Side-chain swaps in a minibinder against 5-carboxymethyl-2-hydroxymuconate isomerase

The target is 5-carboxymethyl-2-hydroxymuconate isomerase from Budvicia aquatica.

Target sequence: MPHIHISFTPNLPAQDNLETFALNLHHAISPVVASGVENFKSYILPLNRIVFGSNDKEKALLRIDIRMYAGRSDEVKQQVAEIIINEAKKLFTDASCTTPTEISVEVRDIEKENSHSALIND

Starting binder sequence: GIIEELVKYFTDDDEELLRFVYKVHKDDYEEMKMGIKFFLFYQLRSKMGLSEKEARKIAEEVKDNLTSLEEAKGFVRGLIALYEKLASQ

Here is the predicted structure of the unmutated complex.
Amino acid sequence: MPHIHISFTPNLPAQDNLETFALNLHHAISPVVASGVENFKSYILPLNRIVFGSNDKEKALLRIDIRMYAGRSDEVKQQVAEIIINEAKKLFTDASCTTPTEISVEVRDIEKENSHSALIND
Amino acid sequence: GIIEELVKYFTDDDEELLRFVYKVHKDDYEEMKMGIKFFLFYQLRSKMGLSEKEARKIAEEVKDNLTSLEEAKGFVRGLIALYEKLASQ
């Protein structure tokens, strides 16, 4: 069950496209991890404020954390990270996207025995 | 069939993804079948504009006709070979 947290700063260019970005990630990652798109959840998380290092330059941040059940190889995790980076870059190809932007990605494991869920009114 | 028609729309990026799916699932029959199913589902929707229902039906049917790991691997190799043949024309 992949979970994708998409955190972004208020000054992120192209933030209106983040839902489409998330759907594109679901489709591109699905065959690599052998999990159907119906198993993916993406959380689009606006950040109110951010401090970068010395706080001496303005830039935007797009942070993607993906968590998947443990057991996948380092090679699979690296490819997932590359997919995410490559898809994220497409958000900023418009010439009007001039704000310096950092894209960062982390791939982490979920321990299945520690993950619990329930459906309400199913 | 529809799968050969689909391959006409592949790009080098699609081939690269398919090769990676093959590589990471090559020793696991169930994962290979599911990887192929989800790859085809995505391609049928994005390249040919099929509905979610139509694309799922076709991808499921292909997956169910792959009755061994060797058949599934052969299917992927066949798609790659067809793409490369078409791309060289």

Every structure and outcome here is a computed prediction, and none rests on a binding measurement.

Mutant 1. The V24->A variant is predicted to bind more strongly than the starting design. In the binder's second helix, valine packs against target V76, whereas alanine only grazes target V32, V76 and Q79. Binder F20 gains contact with target E82, although binder E16 also comes near that like charge. The smaller side chain may let the helix settle more comfortably against the target. This mutant becomes the baseline, the design on which further swaps are made.

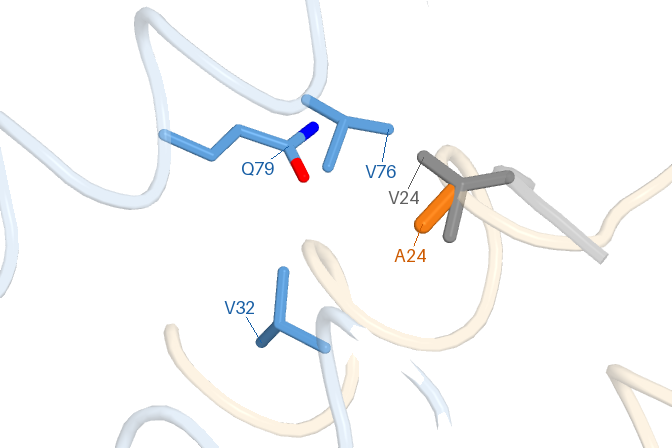
V24->A beside target V32, V76 and Q79, with the old side chain in gray, the new one in orange and target residues in blue. Here and below, any dashes link polar atoms that lie close in one sampled model; the text counts only contacts that most of the models share.

Mutant 2. Within the binder, D13->N leaves predicted affinity about the same. Aspartate in the second helix forms a salt bridge with target K90, while neutral asparagine makes no lasting contact. The bridge apparently contributes little, as is common for charge pairs exposed to water. The baseline keeps D13.

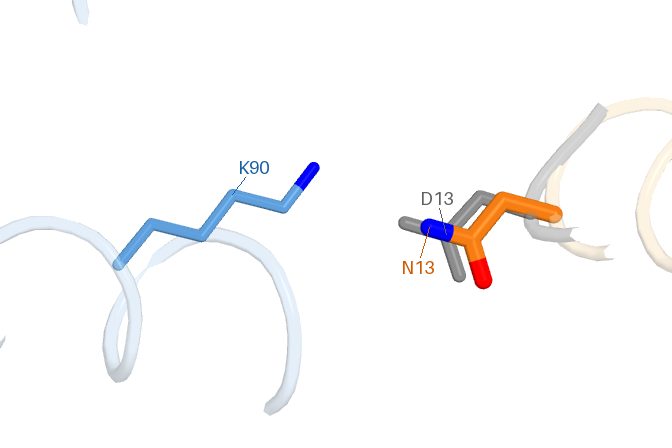
D13->N beside target K90.

Mutant 3. Following A24->R, F38->M and Y42->M together, computed affinity falls far below the baseline. In the baseline, A24 lies lightly against the target, and in the third helix F38 covers target P31, A34, S35 and G36 while Y42 rests on target H27. The mutant has no reliable binding pose, so its contacts cannot be read. Crowding by arginine and the loss of aromatic packing are both plausible causes, but cannot be separated. None of the swaps is kept.

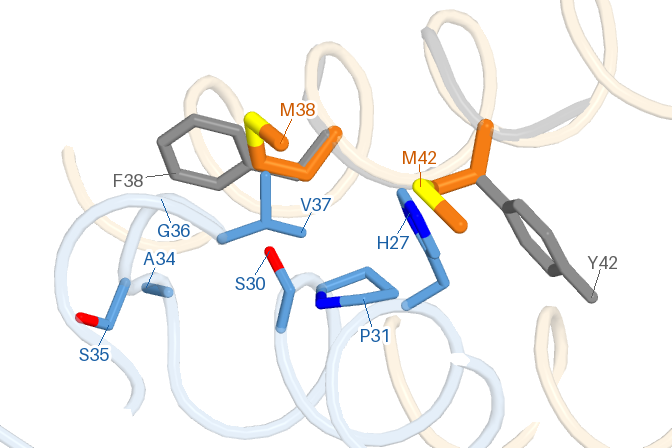
F38->M and Y42->M, overlaid on the baseline's pose, near target H27, P31 and the A34 to V37 stretch.

Mutant 4. For predicted binding, the combination of I2->V, E31->N and F38->L is beneficial. Position 2, in the first helix, has no steady target contact with either residue. In the third helix, N31 packs on target A34 as glutamate did, and L38 covers the same target residues as phenylalanine, namely P31, A34, S35 and G36. Binder M34 now also reaches target A34. A snugger fit against this target loop may explain the gain, though no single swap can be credited. All three enter the baseline.

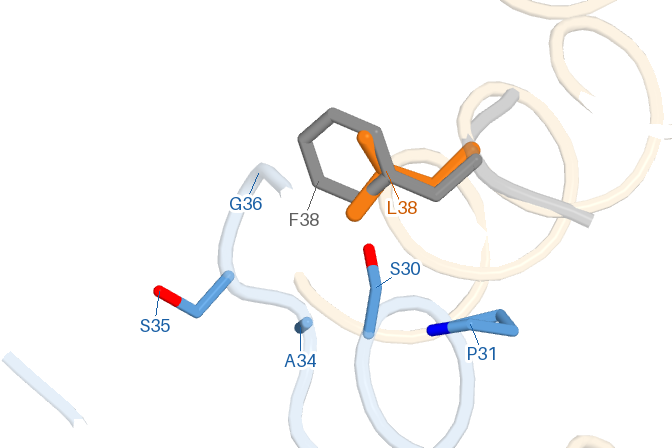
F38->L beside target S30, P31, A34, S35 and G36.

Mutant 5. Modelled in complex with the target, the Y42->L variant appears to be a much weaker binder. Tyrosine in the third helix packs against target H27, and with leucine the complex has no dependable pose. A flat aromatic ring probably offers the histidine a surface and reach that an aliphatic chain lacks. This reading also fits mutant 3, which carried methionine here. Y42 stays.

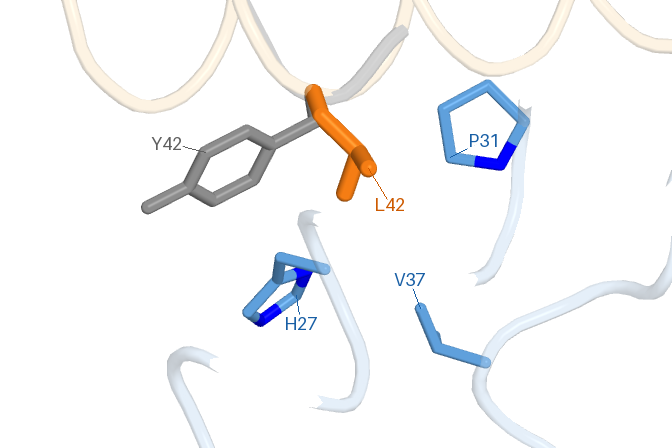
Y42->L, overlaid on the baseline's pose, near target H27, P31 and V37.

Mutant 6. With N31->F applied, binding is expected to be reduced. Both side chains pack against target A34, so the contacts do not explain the loss. The large ring may simply find no additional surface to bury beside so small a partner. The baseline retains N31.

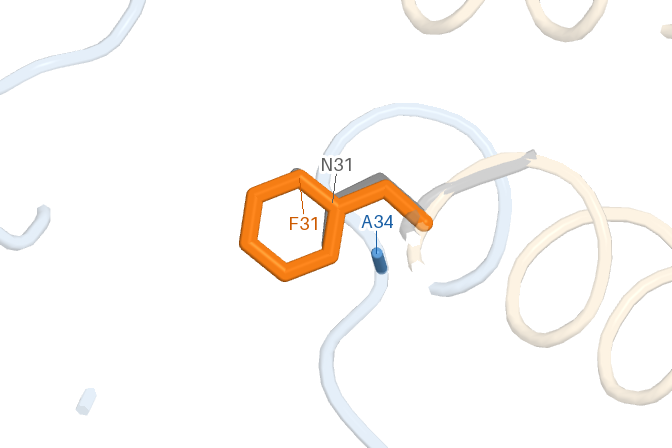
N31->F beside target A34.

Mutant 7. The F20->R variant probably binds more strongly than the baseline, according to the prediction. Phenylalanine in the second helix packs against target Q79, E82 and I83. Arginine preserves the packing on Q79 and I83, and adds a hydrogen bond to Q79 and a salt bridge with E82. Binder K23 regains the packing and salt bridge with target E75 that it had in the starting design, and binder E16 no longer sits close to target E82. Arginine seems suited to this mixed surface because its long stem can pack while its charged tip engages polar groups. R20 joins the baseline.

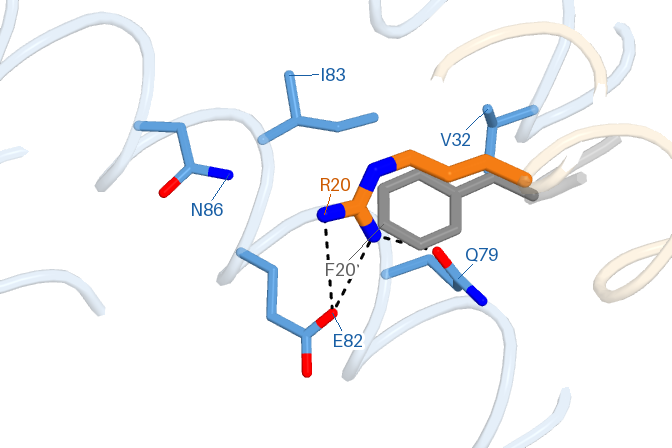
F20->R beside target V32, Q79, E82, I83 and N86.

Mutant 8. The E16->D swap does not appreciably alter the binder's computed affinity. Glutamate in the second helix only brushes target N86, and the shorter aspartate has no steady contact. Such a marginal touch seems to be dispensable. The baseline is unchanged.

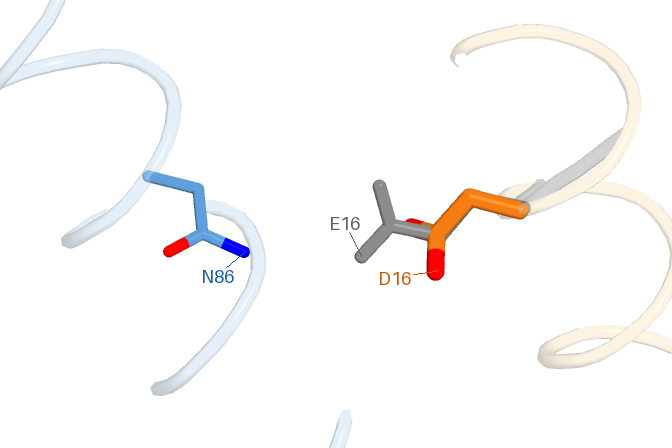
E16->D beside target N86.

Mutant 9. After L17->P, R20->K and L38->V, predicted affinity drops sharply relative to the baseline. All three positions lie in the interface: L17 packs on target A28 and P31, R20 engages target Q79, E82 and I83, and L38 covers target P31 and the loop from A34 to G36. No credible pose emerges for the mutant. Proline could distort the second helix, lysine lacks arginine's broad hydrogen-bonding tip, and valine has less reach than leucine, but their shares in the loss are unknown. All are discarded.

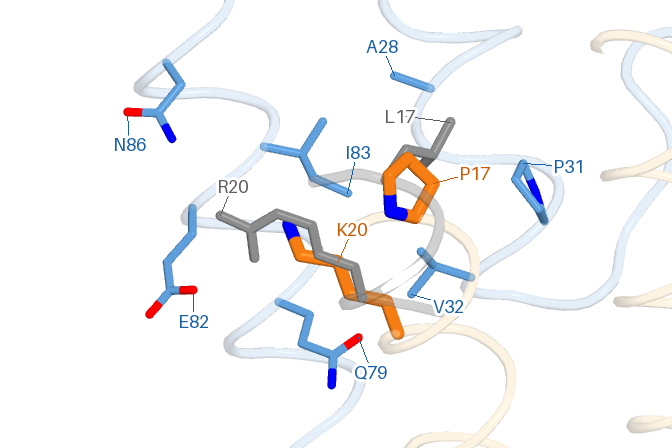
R20->K and L17->P near target A28, P31, V32, Q79, E82 and I83.

Mutant 10. In the model, R45->Q is detrimental to binding. Neither residue at this third-helix position makes a steady target contact, so the interface gives no explanation. An indirect effect on the binder's fold or overall charge is possible. R45 is retained.

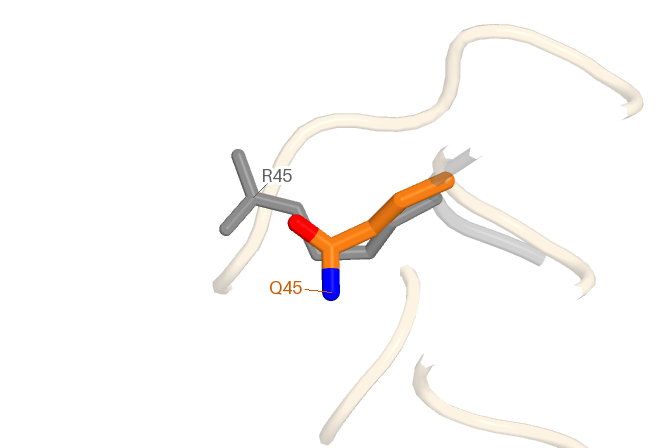
R45->Q, with no target residue near enough to be drawn.

Mutant 11. The R20->G variant emerges from the modelling as a far weaker binder. Glycine scarcely reaches target Q79, and arginine's hydrogen bond, salt bridge and packing are gone. The pose shifts, with binder L17 losing its packing on target P31 and binder K23 its packing on target E75. These losses suggest that the side chain at position 20 helps seat the whole second helix, which flexible glycine may also destabilize. The baseline keeps R20.

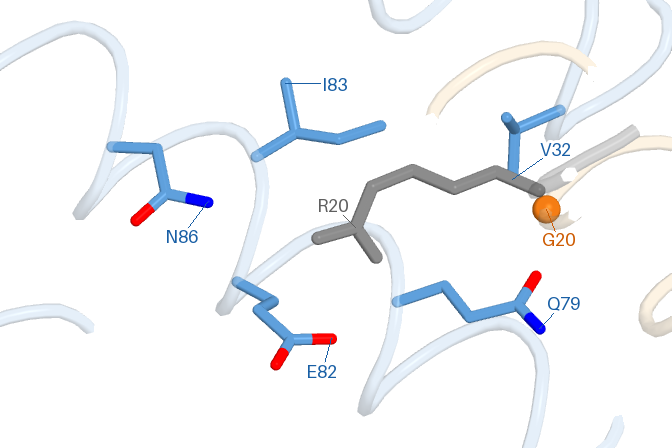
R20->G beside target V32, Q79, E82, I83 and N86.

Mutant 12. With D13->E in place, predicted binding is essentially maintained. The longer glutamate forms the same salt bridge with target K90. Together with mutant 2, this suggests that neither the length nor the charge of this side chain matters much. The swap is not carried forward.

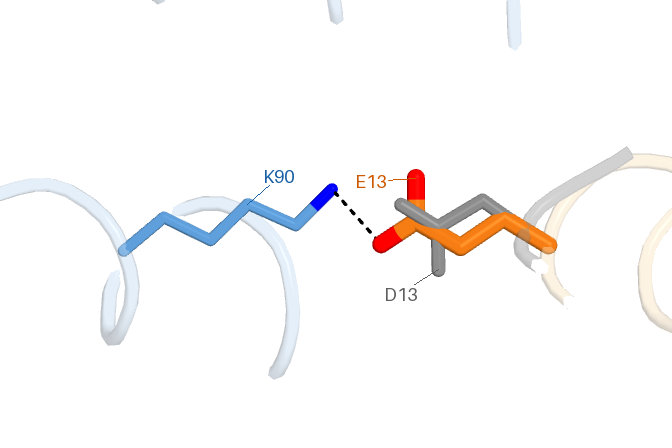
D13->E beside target K90.

Mutant 13. The variant carrying D13->S, R20->M and L38->M is predicted to bind less strongly. Serine gives up the bridge to target K90. M20 packs on target Q79, E82 and I83 and has a backbone hydrogen bond with Q79, but cannot form a salt bridge, and binder E16 again lies near the like charge of target E82. M38 keeps leucine's partners, although binder M34 loses contact with target A34. Since mutant 2 tolerates losing the K90 bridge, the methionines are the likelier causes, though neither is tested alone. The baseline stands.

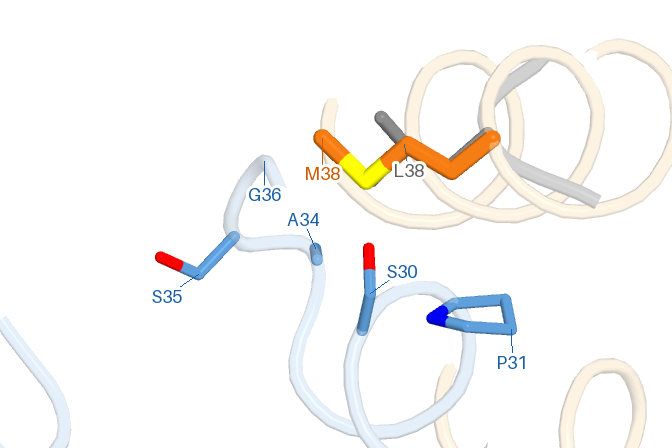
L38->M beside target S30, P31, A34, S35 and G36.

Mutant 14. Together, G1->S, M48->L and R77->E make little difference to the binder's expected affinity. The positions lie at the amino terminus, in the third helix and in the fifth helix, and none makes a steady target contact before or after. That presumably explains why a set containing a charge reversal is tolerated. None is adopted.

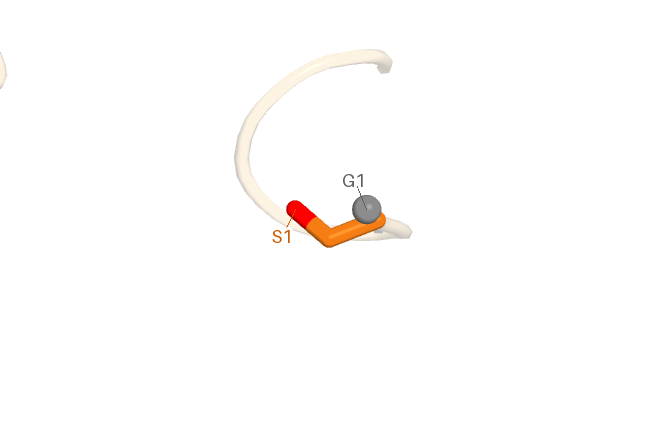
G1->S, with no target residue within drawing range.

Mutant 15. Following D13->P, A24->L and F39->L, modelled affinity decreases greatly from the baseline. Proline loses the bridge to target K90, while L39 packs on target P31 as phenylalanine did. L24 presses against target V32, E75, V76 and Q79, where alanine only skims V32 and V76. Binder R20 gains target V32 and binder L38 gains target S30, but binder K23 loses its packing on target E75. Added contact therefore need not mean a better fit. Leucine may wedge the surfaces apart, consistent with mutant 1, although the proline or the lost ring could also be responsible. The swaps are dropped.

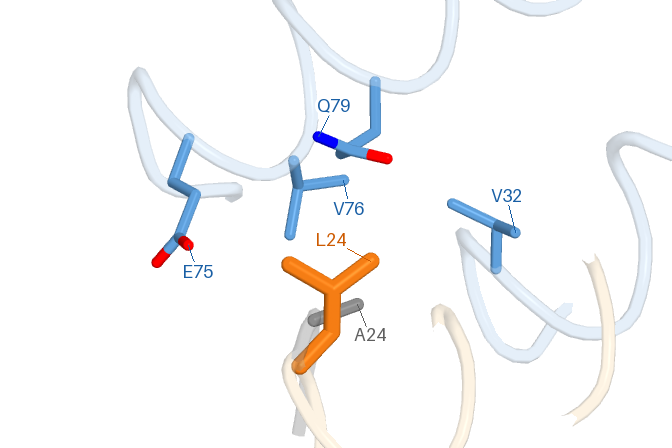
A24->L beside target V32, E75, V76 and Q79.

Mutant 16. The combination of V21->Y, K23->Y and N31->E is highly detrimental to predicted binding. In the baseline, V21 packs on target P31, K23 packs and pairs with target E75, and N31 touches target A34. The mutant cannot be placed on the target with any certainty. Tyrosine may be too bulky at position 21 and cannot form a salt bridge at position 23. Glutamate at position 31 is accommodated in the starting design, which casts more suspicion on the tyrosines without isolating either. The baseline remains as it is.

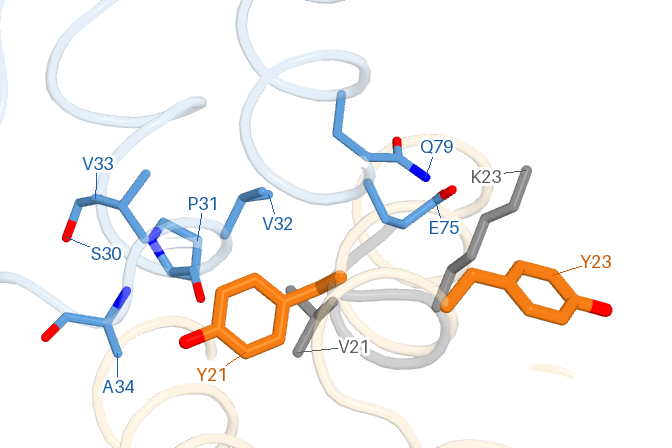
V21->Y and K23->Y, overlaid on the baseline's pose, near target P31, V32, E75 and Q79.

Mutant 17. In the modelled complex, the M34->E variant seems about as good a binder as the baseline. Glutamate at this third-helix position packs on target A34 just as methionine does. The contact probably needs only the carbon stem that both residues offer. M34 is left in place.

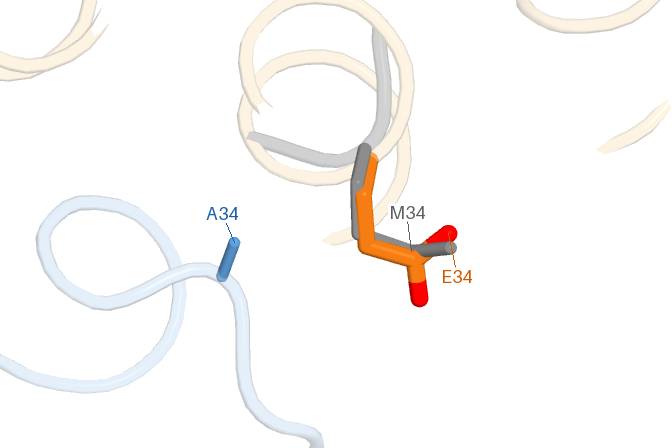
Binder M34->E beside target A34.

Mutant 18. With G35->K applied, predicted binding is greatly reduced. Glycine in the binder's third helix just meets target P31, and lysine leaves the complex without a trustworthy pose. Glycine's light contact probably reflects a close approach of the backbone, with no room for a long, charged side chain. G35 is kept.

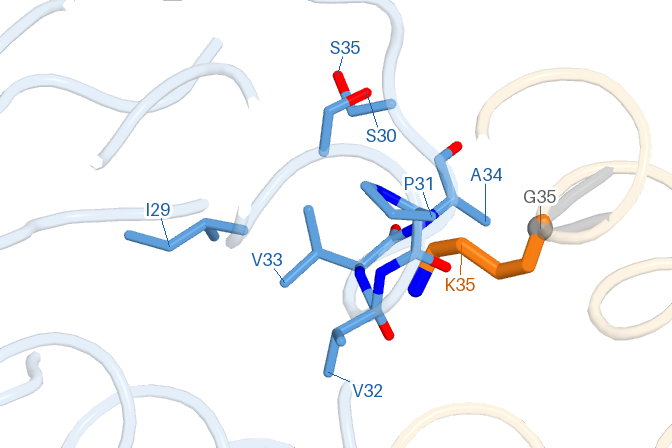
Binder G35->K, overlaid on the baseline's pose, near target residues I29 to S35.

The best design overall is mutant 7, which carries I2->V, F20->R, V24->A, E31->N and F38->L. It is predicted to bind much more strongly than the starting design, and its interface is modelled with confidence.

Final binder sequence: GVIEELVKYFTDDDEELLRRVYKAHKDDYENMKMGIKLFLFYQLRSKMGLSEKEARKIAEEVKDNLTSLEEAKGFVRGLIALYEKLASQ

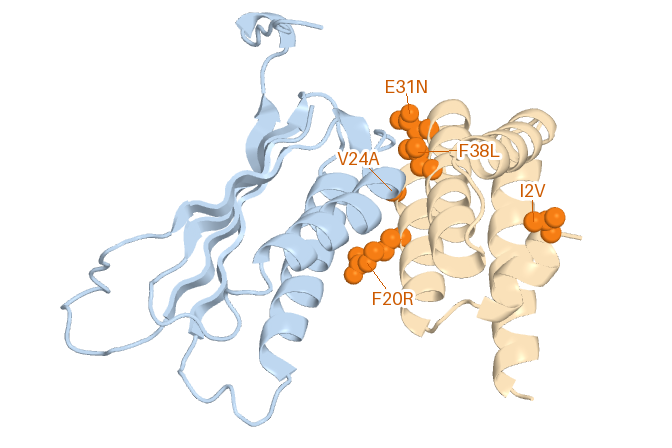
The whole final complex, with the target in pale blue, the binder in pale orange and side chains that differ from the start as orange spheres.

The predictions favor a binder whose second and third helices fit closely around target P31. Binder L17, V21, L38 and F39 supply nonpolar packing there, with L38 extending over the target loop from A34 to G36. Binder H25 hydrogen bonds to the backbone of target P31 and V32, though it is never varied. Beside target H27, the models favor the aromatic ring of binder Y42.

On the neighbouring target helix, the predictions favor long, positively charged side chains. Arginine at binder position 20 is the clearest case, combining packing on target Q79 and I83 with polar bonds to Q79 and E82. Binder K23 pairs with target E75, although its contribution is not isolated. Small residues are preferred where the surfaces appear to come close, with alanine at binder position 24 and glycine at 35.

The models tolerate the single swaps tried at binder positions 13, 16 and 34. They argue against leucine at 42, glycine at 20, lysine at 35, phenylalanine at 31 and glutamine at 45, even though that last position has no steady target contact. Large side chains at 21 or 24 and prolines in the second helix also look best avoided, but that evidence comes only from combined swaps.